# Nanobody substitutions against a Rhizobium DUF6894 protein

The starting design is a nanobody (VHH) modelled against a DUF6894 domain-containing protein from Rhizobium.

Target: MPRFYFNVVSDTGTVVDPDGSELATIEDARREAVQDARALMSQAILSGKDISARKIYICDEQGSLLLIVPFADTIRSAD

Starting design: QVQLVESGGGLVQPGRSLRLSCAASGYAIRYMAMAWYRQAPGKQRELVASINPLDITKYADSVKGRFTISRDNGKNTVYLQMNSLKPEDTAVYYCNVLSGSYWGQGTQVTVSS

Predicted structure:
């Protein structure tokens, strides 16, 4: 199965995913990135921080950028 | 799911031009690495051109200088401008997310006298 790397990009730098995840498709990788973004935002909110300006860059084993998942796009306004 | 619809194929004479379109829905193409592939009868599918979210493009050697990949993020559409067409460009052309698993019907391009 392909391996995808989920790097978290912010204004201050990039947290690199050193291990990656074996997933069958890029669509599976997108779904995982959505859950990761939501989890990170949930923890940040508990600390009083808004990190919704961050993005996940999904890359292949060669480092090629395949997909960007903005944190802000993983949630919707309730009102 | 990203849904992709290719169009713009046809029968043309050598030396002429065609523009292929790939209309996407379900996700914004500005966040996706997109590619055009082609498959001629009896051959393996090959990557023709790609464009990533940072607008970095790559081309197969056989099409460099003749083909241009582009996108219009407002229309959520990827294009392949094919100039100076040759008989060896005859194939079914597919658009896809780079490393994507879904393959549509494609659009037939035939270059013949």
């Amino acid at each position: 199965m392909p391996r995808f790397y989920f790097n978290v990009v912010s204004d201050t730098g990039t947290v690199v995913d050193p291990d990656g995840s074996e997933l069958a498709t890029i669509e599976d990788a997108r779904r995982e990135a959505v859950q990761d973004a939501r989890a990170l935002m949930s923890q940040a909110i508990l600390s009083g921080k808004d990190i919704s300006a961050r993005k996940i860059y999904i890359c292949d084993e060669q480092g090629s950028l395949l997909l960007i998942v903005p944190f802000a796009d993983t949630i919707r306004s309730a009102d | 799911q990203v849904q992709l619809v290719e169009s713009g194929g046809g029968l043309v004479q050598p030396g002429r031009s065609l523009r292929l379109s790939c209309a996407a829905s379900g996700y914004a193409i500005r966040y996706m690495a997109m590619a055009w592939y082609r498959q001629a009868p009896g051959k393996q599918r090959e990557l023709v051109a790609s464009i990533n979210p940072l607008d970095i493009t790559k081309y197969a050697d056989s099409v460099k200088g003749r083909f241009t990949i582009s996108r219009d993020n407002g229309k959520n559409t990827v294009y392949l401008q094919m100039n100076s067409l040759k008989p060896e460009d005859t194939a079914v052309y597919y658009c896809n997310v780079l490393s994507g698993s879904y393959w549509g019907q494609g659009t037939q391009v035939t270059v013949s006298s």

Numbering runs sequentially along each chain rather than following an antibody scheme. All structures and binding effects here come from computation, with nothing measured.

The binder's CDR1 lies along a target strand. Binder Y31 and A33 form backbone hydrogen bonds with target I68 and L66 and pack against them, with Y31 also reaching target P70. Binder Y27 and M32 rest on target L67, and Y27 hydrogen-bonds to the I68 backbone. In CDR2, P53 and L54 cover target L65, and P53 also meets I68. In CDR3, L98 touches target L66 and S101 touches target T25.

Each step modifies the best design so far and is compared with it.

## Step 1: M34R

Q: Is the M34R variant a weaker or stronger partner for the target?

A: Much weaker, the prediction suggests. Binder M34 in CDR1 has no lasting target contact, yet arginine leaves the complex without a reliable pose. This position usually faces the nanobody core, where a charge could unsettle the loop.

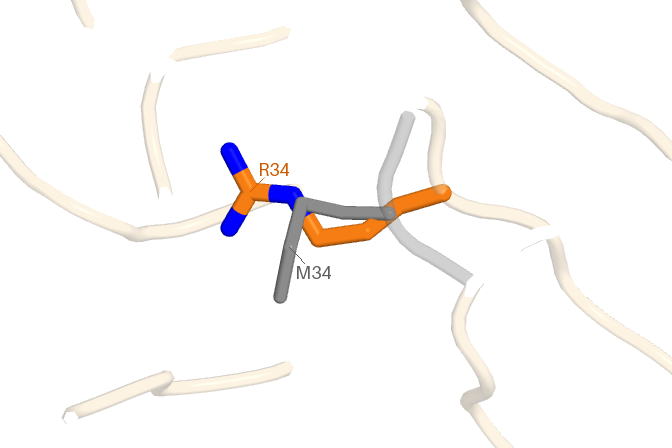
M34R, with no target residue near enough to draw; close-ups show the old side chain in gray, the new in orange and target residues in blue. Here and below, any dashes link polar atoms that lie close in one sampled model; the text counts only contacts that most of the models share.

## Step 2: P53I

Q: Does predicted binding rise after P53I?

A: No, it falls sharply. Binder P53 nestles against target L65 and I68, whereas isoleucine yields no dependable pose. Both are nonpolar, so shape or proline's backbone constraint may matter here.

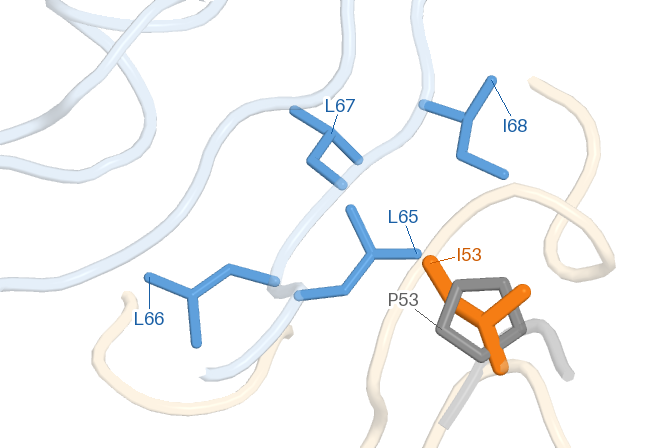
P53I beside target L65, L66, L67 and I68.

## Step 3: N52W

Q: Does N52W reduce binding to the target?

A: Yes, in the model it does. Binder N52 in CDR2 only grazes target L65, and the tryptophan variant cannot be placed with confidence. A large ring may suit this spot less than a small polar group.

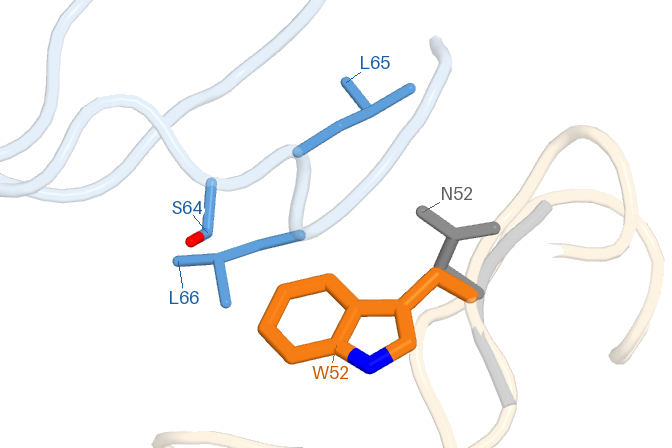
N52W near target S64, L65 and L66.

## Step 4: Y31R/P53I

Q: Can you tell me whether Y31R/P53I improves or worsens binding?

A: It greatly worsens predicted binding. No convincing pose remains to replace the contacts of binder Y31 with target I68 and P70, or of P53 with L65 and I68. P53I alone already does comparable harm, so the arginine's effect is unknown.

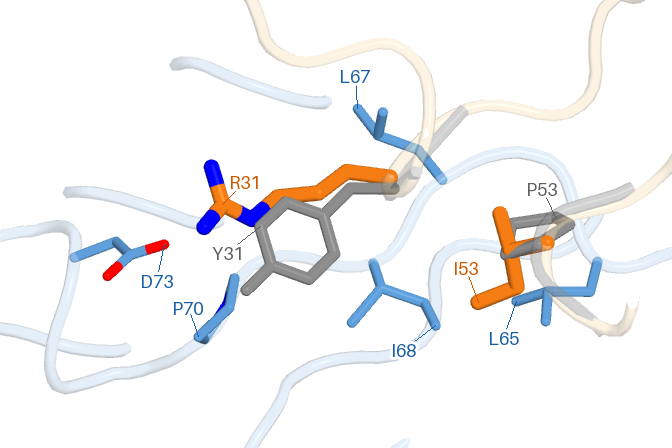
Y31R/P53I laid onto the earlier pose, with target L65, L67, I68, P70 and D73.

## Step 5: D55L

Q: Is the D55L variant worth pursuing for binding?

A: No, it is predicted to bind worse. Binder D55 in CDR2 makes no persistent target contact, and with leucine the pose becomes uncertain. The contacts do not explain the loss.

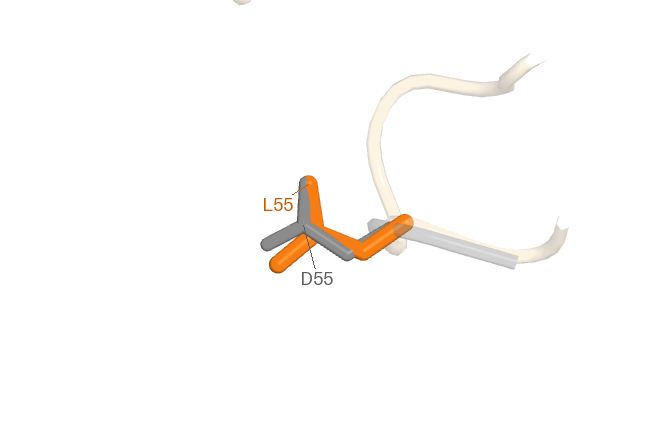
D55L, with no target residue close enough to draw.

## Step 6: P53M

Q: Does P53M make a weaker or stronger partner?

A: Far weaker, by prediction. Proline's packing on target L65 and I68 gives way to an unsettled complex. Methionine is hydrophobic and flexible, but that seems insufficient to stand in for the compact ring.

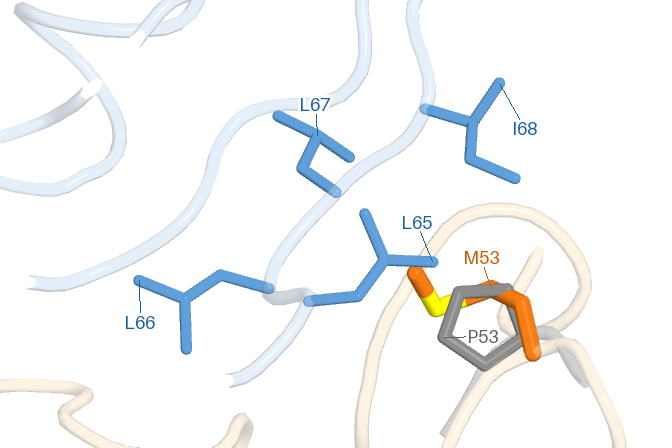
P53M alongside target L65, L66, L67 and I68.

## Step 7: N52V

Q: Does computed binding rise after N52V?

A: No, it falls. Binder N52 brushes target L65, while valine gives no trustworthy pose. Since valine is small, bulk alone cannot account for both losses here; polarity may count.

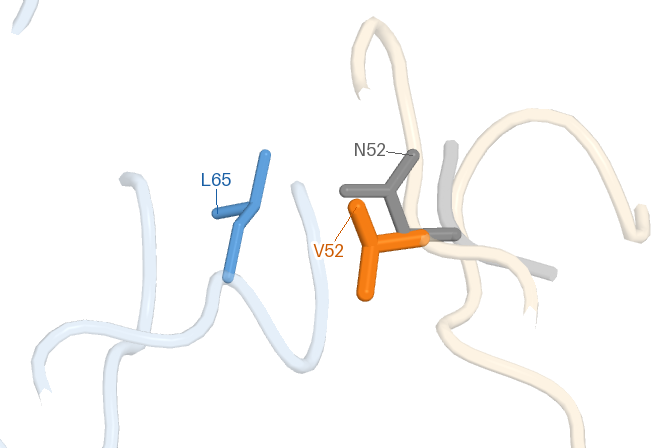
N52V next to target L65.

## Step 8: A33V

Q: Does A33V reduce binding?

A: Yes, a reduction is predicted. Binder A33 packs on target L66 and pairs with its backbone, but the valine variant finds no clear pose. Branching close to the backbone might disturb that pairing.

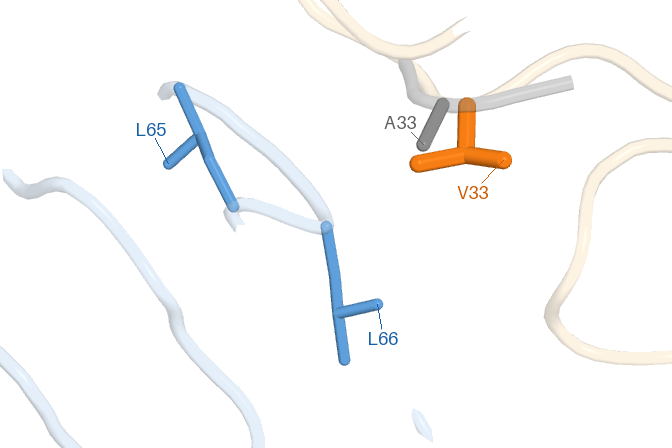
A33V with target L65 and L66.

## Step 9: L54I

Q: Does L54I improve or worsen binding?

A: Neither; it looks neutral in the model. Binder L54 leans on target L65, which isoleucine only skims. The fuller contact seems dispensable, and the starting design remains the best so far.

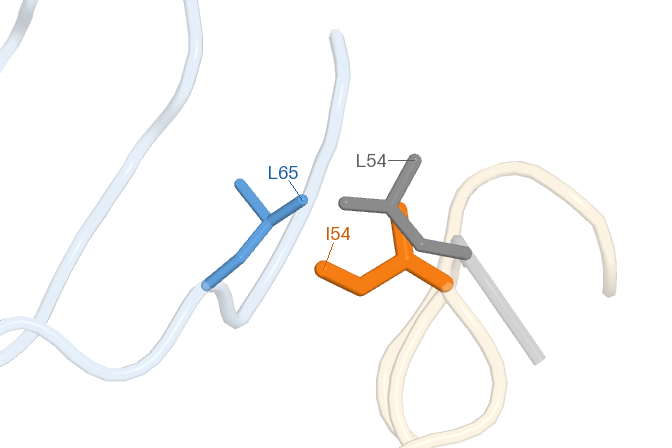
L54I near target L65.

## Step 10: A33F

Q: Is A33F worth pursuing?

A: Not for binding, which is predicted to stay about the same. Phenylalanine keeps alanine's backbone bond and packing with target L66. Binder L98 shifts from target L66 to I26, and M32 leaves target L67. Valine's trouble is therefore probably not simple size. Alanine stays.

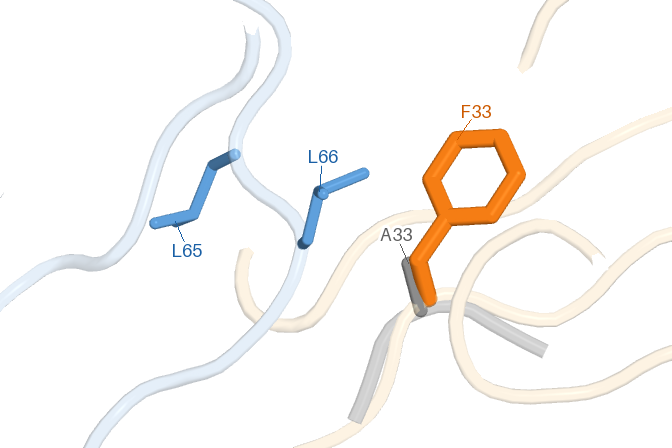
A33F beside target L65 and L66.

## Step 11: S99Y

Q: Is the S99Y variant a weaker or stronger partner?

A: Much stronger, it appears from the prediction. Binder S99 in CDR3 hardly reaches target I26 and L66. Tyrosine packs against target P2, F4 and L66 and makes a backbone hydrogen bond with I26. Its ring plausibly covers a hydrophobic patch that serine leaves open.

Binder V97 also gains packing on target I26 and N52 bonds to the target L65 backbone, while L98 loses target L66. S99Y is carried forward.

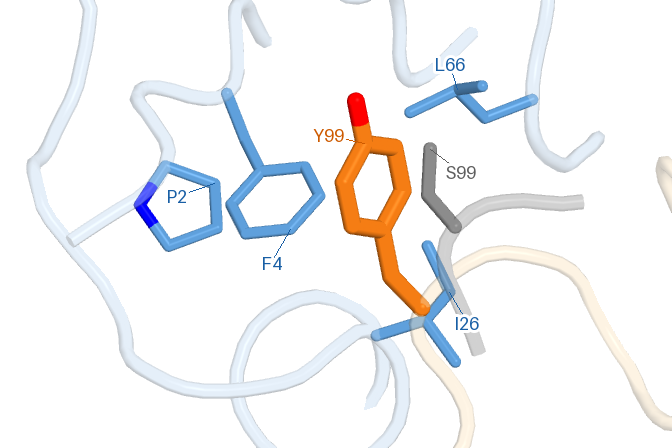
S99Y among target P2, F4, I26 and L66.

## Step 12: V97L/S101R

Q: Does binding rise after V97L/S101R?

A: No, it is predicted to fall steeply. In CDR3, V97 packs on target I26, while S101 touches target T25 and hydrogen-bonds to E27 through both backbone and side chain. Leucine loses its contact, and arginine scarcely meets E27 despite their opposite charges.

The backbone bond from binder Y99 to target I26 and the bond from N52 to target L65 also go, although binder Y27 gains packing on target R30 and L67. Neither substitution can be blamed alone.

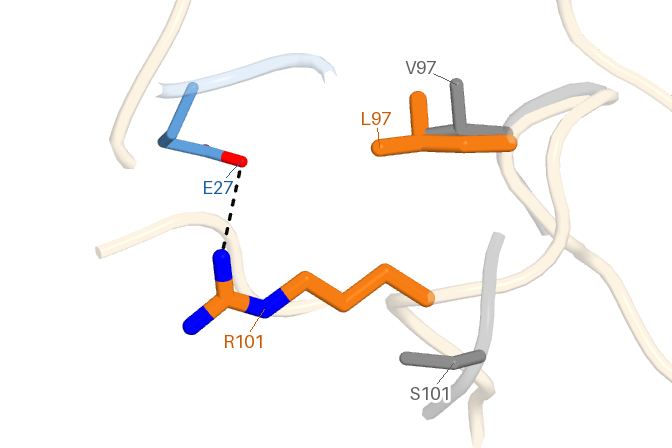
V97L/S101R near target E27, with the old binder laid onto the new pose.

## Step 13: Y31N

Q: Does Y31N reduce binding?

A: No, modelled binding holds. Asparagine keeps the backbone bond and packing with target I68 but gives up P70. The tyrosine ring thus seems unnecessary. With no gain, the substitution is not adopted at this step.

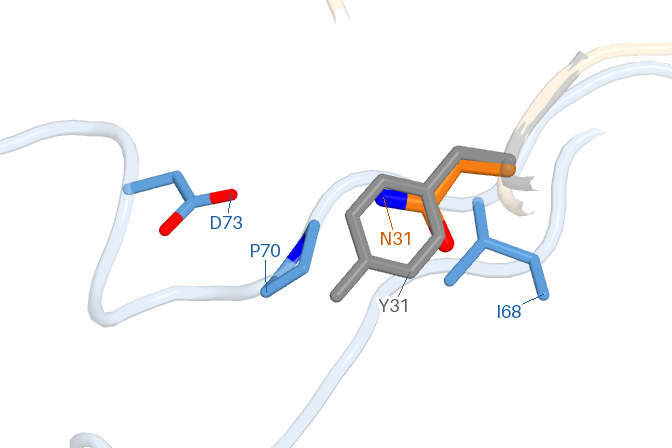
Y31N with target I68, P70 and D73.

## Step 14: S101V

Q: Can you tell me whether S101V improves or worsens binding?

A: It worsens it, by prediction. Valine still touches target T25 but loses both of serine's hydrogen bonds to E27, suggesting that this acidic helix residue favors a hydroxyl partner. Binder N52 also loses its bond to target L65, and new packing by binder Y27 and L98 does not compensate.

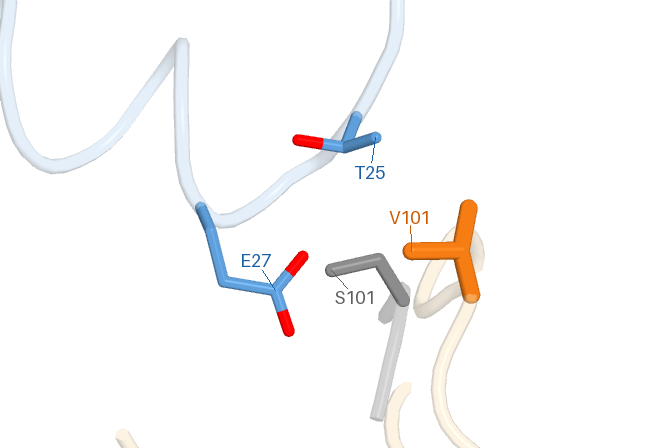
S101V beside target T25 and E27.

## Step 15: P53Y

Q: Is P53Y worth pursuing for binding?

A: No, it is expected to bind far worse. Binder P53 sits against target L65, and tyrosine leaves no credible pose. The large ring may not fit beside the target strand.

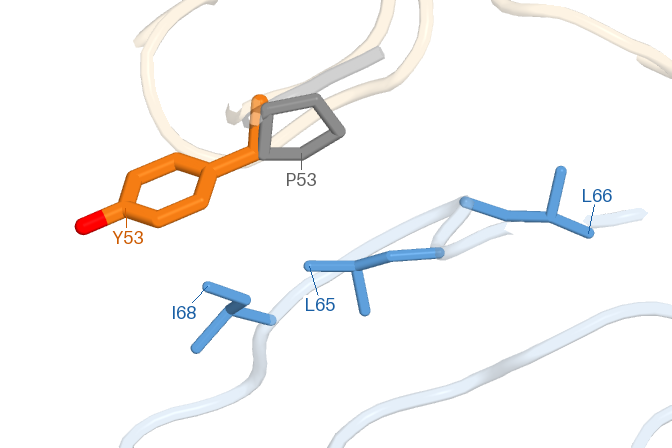
P53Y near target L65, L66 and I68.

## Step 16: Y31N/N52D

Q: Does Y31N/N52D make a weaker or stronger partner?

A: Stronger, according to the model. Binder N31 again keeps target I68 and lets go of P70. D52 gives up asparagine's hydrogen bonds to target S64 and L65, barely meeting L65. Binder K58 now bonds to S64, and P53 and L98 pack on target L66, while Y27 loses its bond to I68.

Since Y31N alone is neutral, the gain probably needs N52D, alone or in combination; aspartate might help position K58. Both substitutions are carried forward.

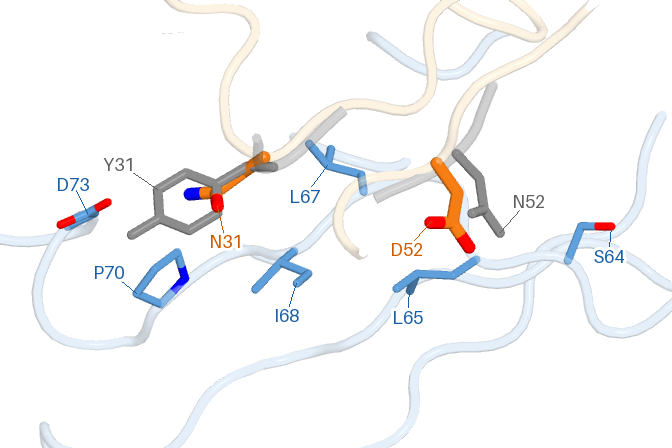
Y31N/N52D with target S64, L65, L67, I68, P70 and D73.

## Step 17: P53L

Q: Does predicted binding rise after P53L?

A: No, it stays about flat. Leucine retains proline's packing on target L65, L66 and I68, adding L67 and a backbone bond with L65. Binder D52 and K58 gain contacts too, but N31 loses target I68 and V97 loses target I26, so the changes may cancel.

Proline is evidently replaceable in this design, whether because of leucine's shape or the altered surroundings. P53 nevertheless stays.

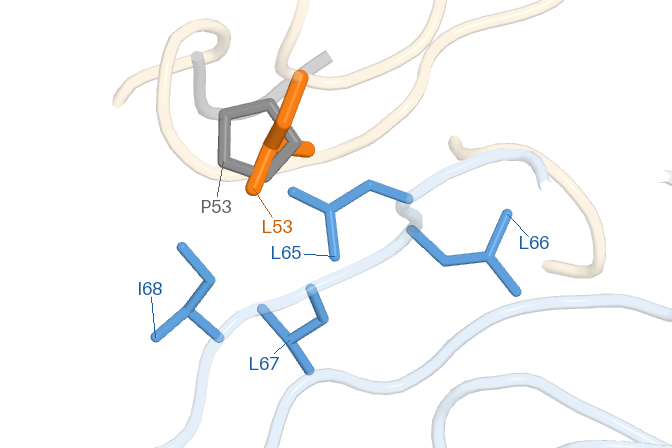
P53L against target L65, L66, L67 and I68.

## Step 18: M32Y

Q: Does M32Y reduce binding?

A: No, it increases predicted binding. Tyrosine packs on target L67 as methionine does, perhaps offering a broader, firmer surface. Binder Y27 gains a hydrogen bond to target E27, while N31, P53 and V97 each shed a packing contact, so the contacts only partly explain the gain. M32Y is carried forward.

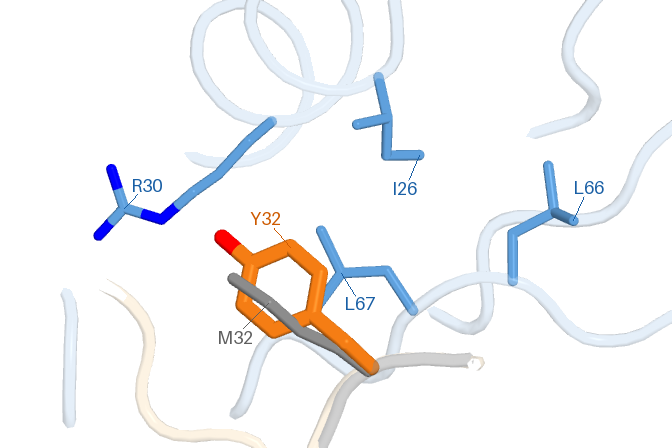
M32Y with target I26, R30, L66 and L67.

## Step 19: V97I

Q: Does V97I improve or worsen binding?

A: It worsens computed binding. Binder V97 lightly touches target I26 and E27, and isoleucine grazes only I26. Binder N31 regains packing on target I68, but Y102 comes off E27. The extra carbon may nudge CDR3 out of place.

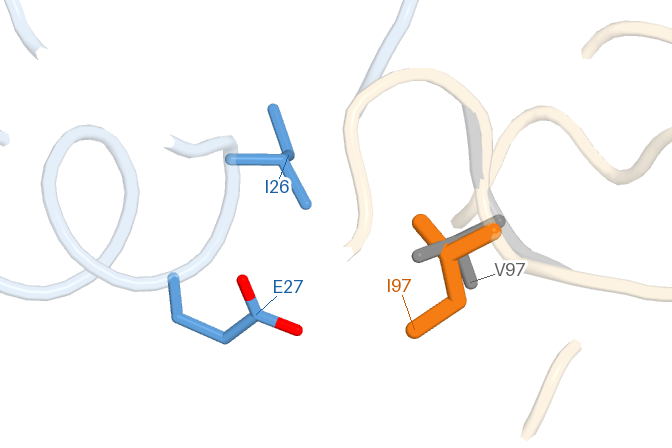
V97I near target I26 and E27.

## What this target wants from a binder

The best design overall carries Y31N/M32Y/N52D/S99Y. It has a confidently modelled interface and is predicted to bind far better than the start.

Final design: QVQLVESGGGLVQPGRSLRLSCAASGYAIRNYAMAWYRQAPGKQRELVASIDPLDITKYADSVKGRFTISRDNGKNTVYLQMNSLKPEDTAVYYCNVLYGSYWGQGTQVTVSS

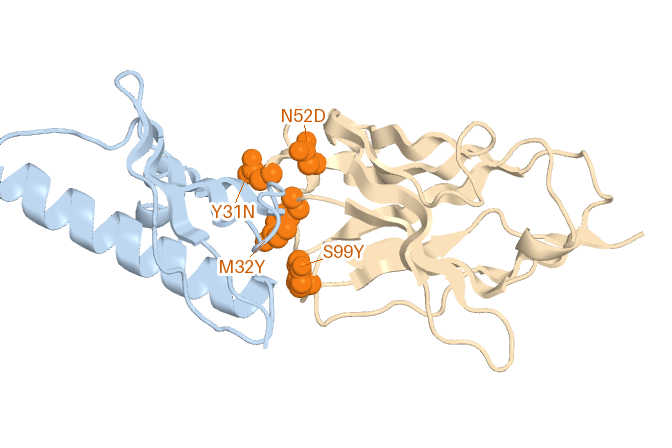
The final complex, with the target pale blue, the binder pale orange and side chains that differ from the start as orange spheres.

The predictions favor backbone pairing from binder positions 31 and 33 to target I68 and L66, with tyrosine at 32 over target L67. The largest gain comes from tyrosine at 99, which in the final design contacts target P2, F4, I26 and L66 and hydrogen-bonds to D60.

Around this core, they favor nonpolar cover of target L65 and L66 by binder P53, L54 and L98. Polar contacts complete the interface: binder S101 and Y27 bond to target E27, against which Y102 packs, and K58 bonds to target S64. Aspartate at 52, paired with N31, and valine at 97 are the preferred choices among those tried.

The predictions disfavor arginine at binder position 34, tryptophan or valine at 52, leucine at 55, valine at 33 or 101, isoleucine at 97 and the V97L/S101R pair. At 53, isoleucine, methionine and tyrosine all fare badly, and leucine only matches proline.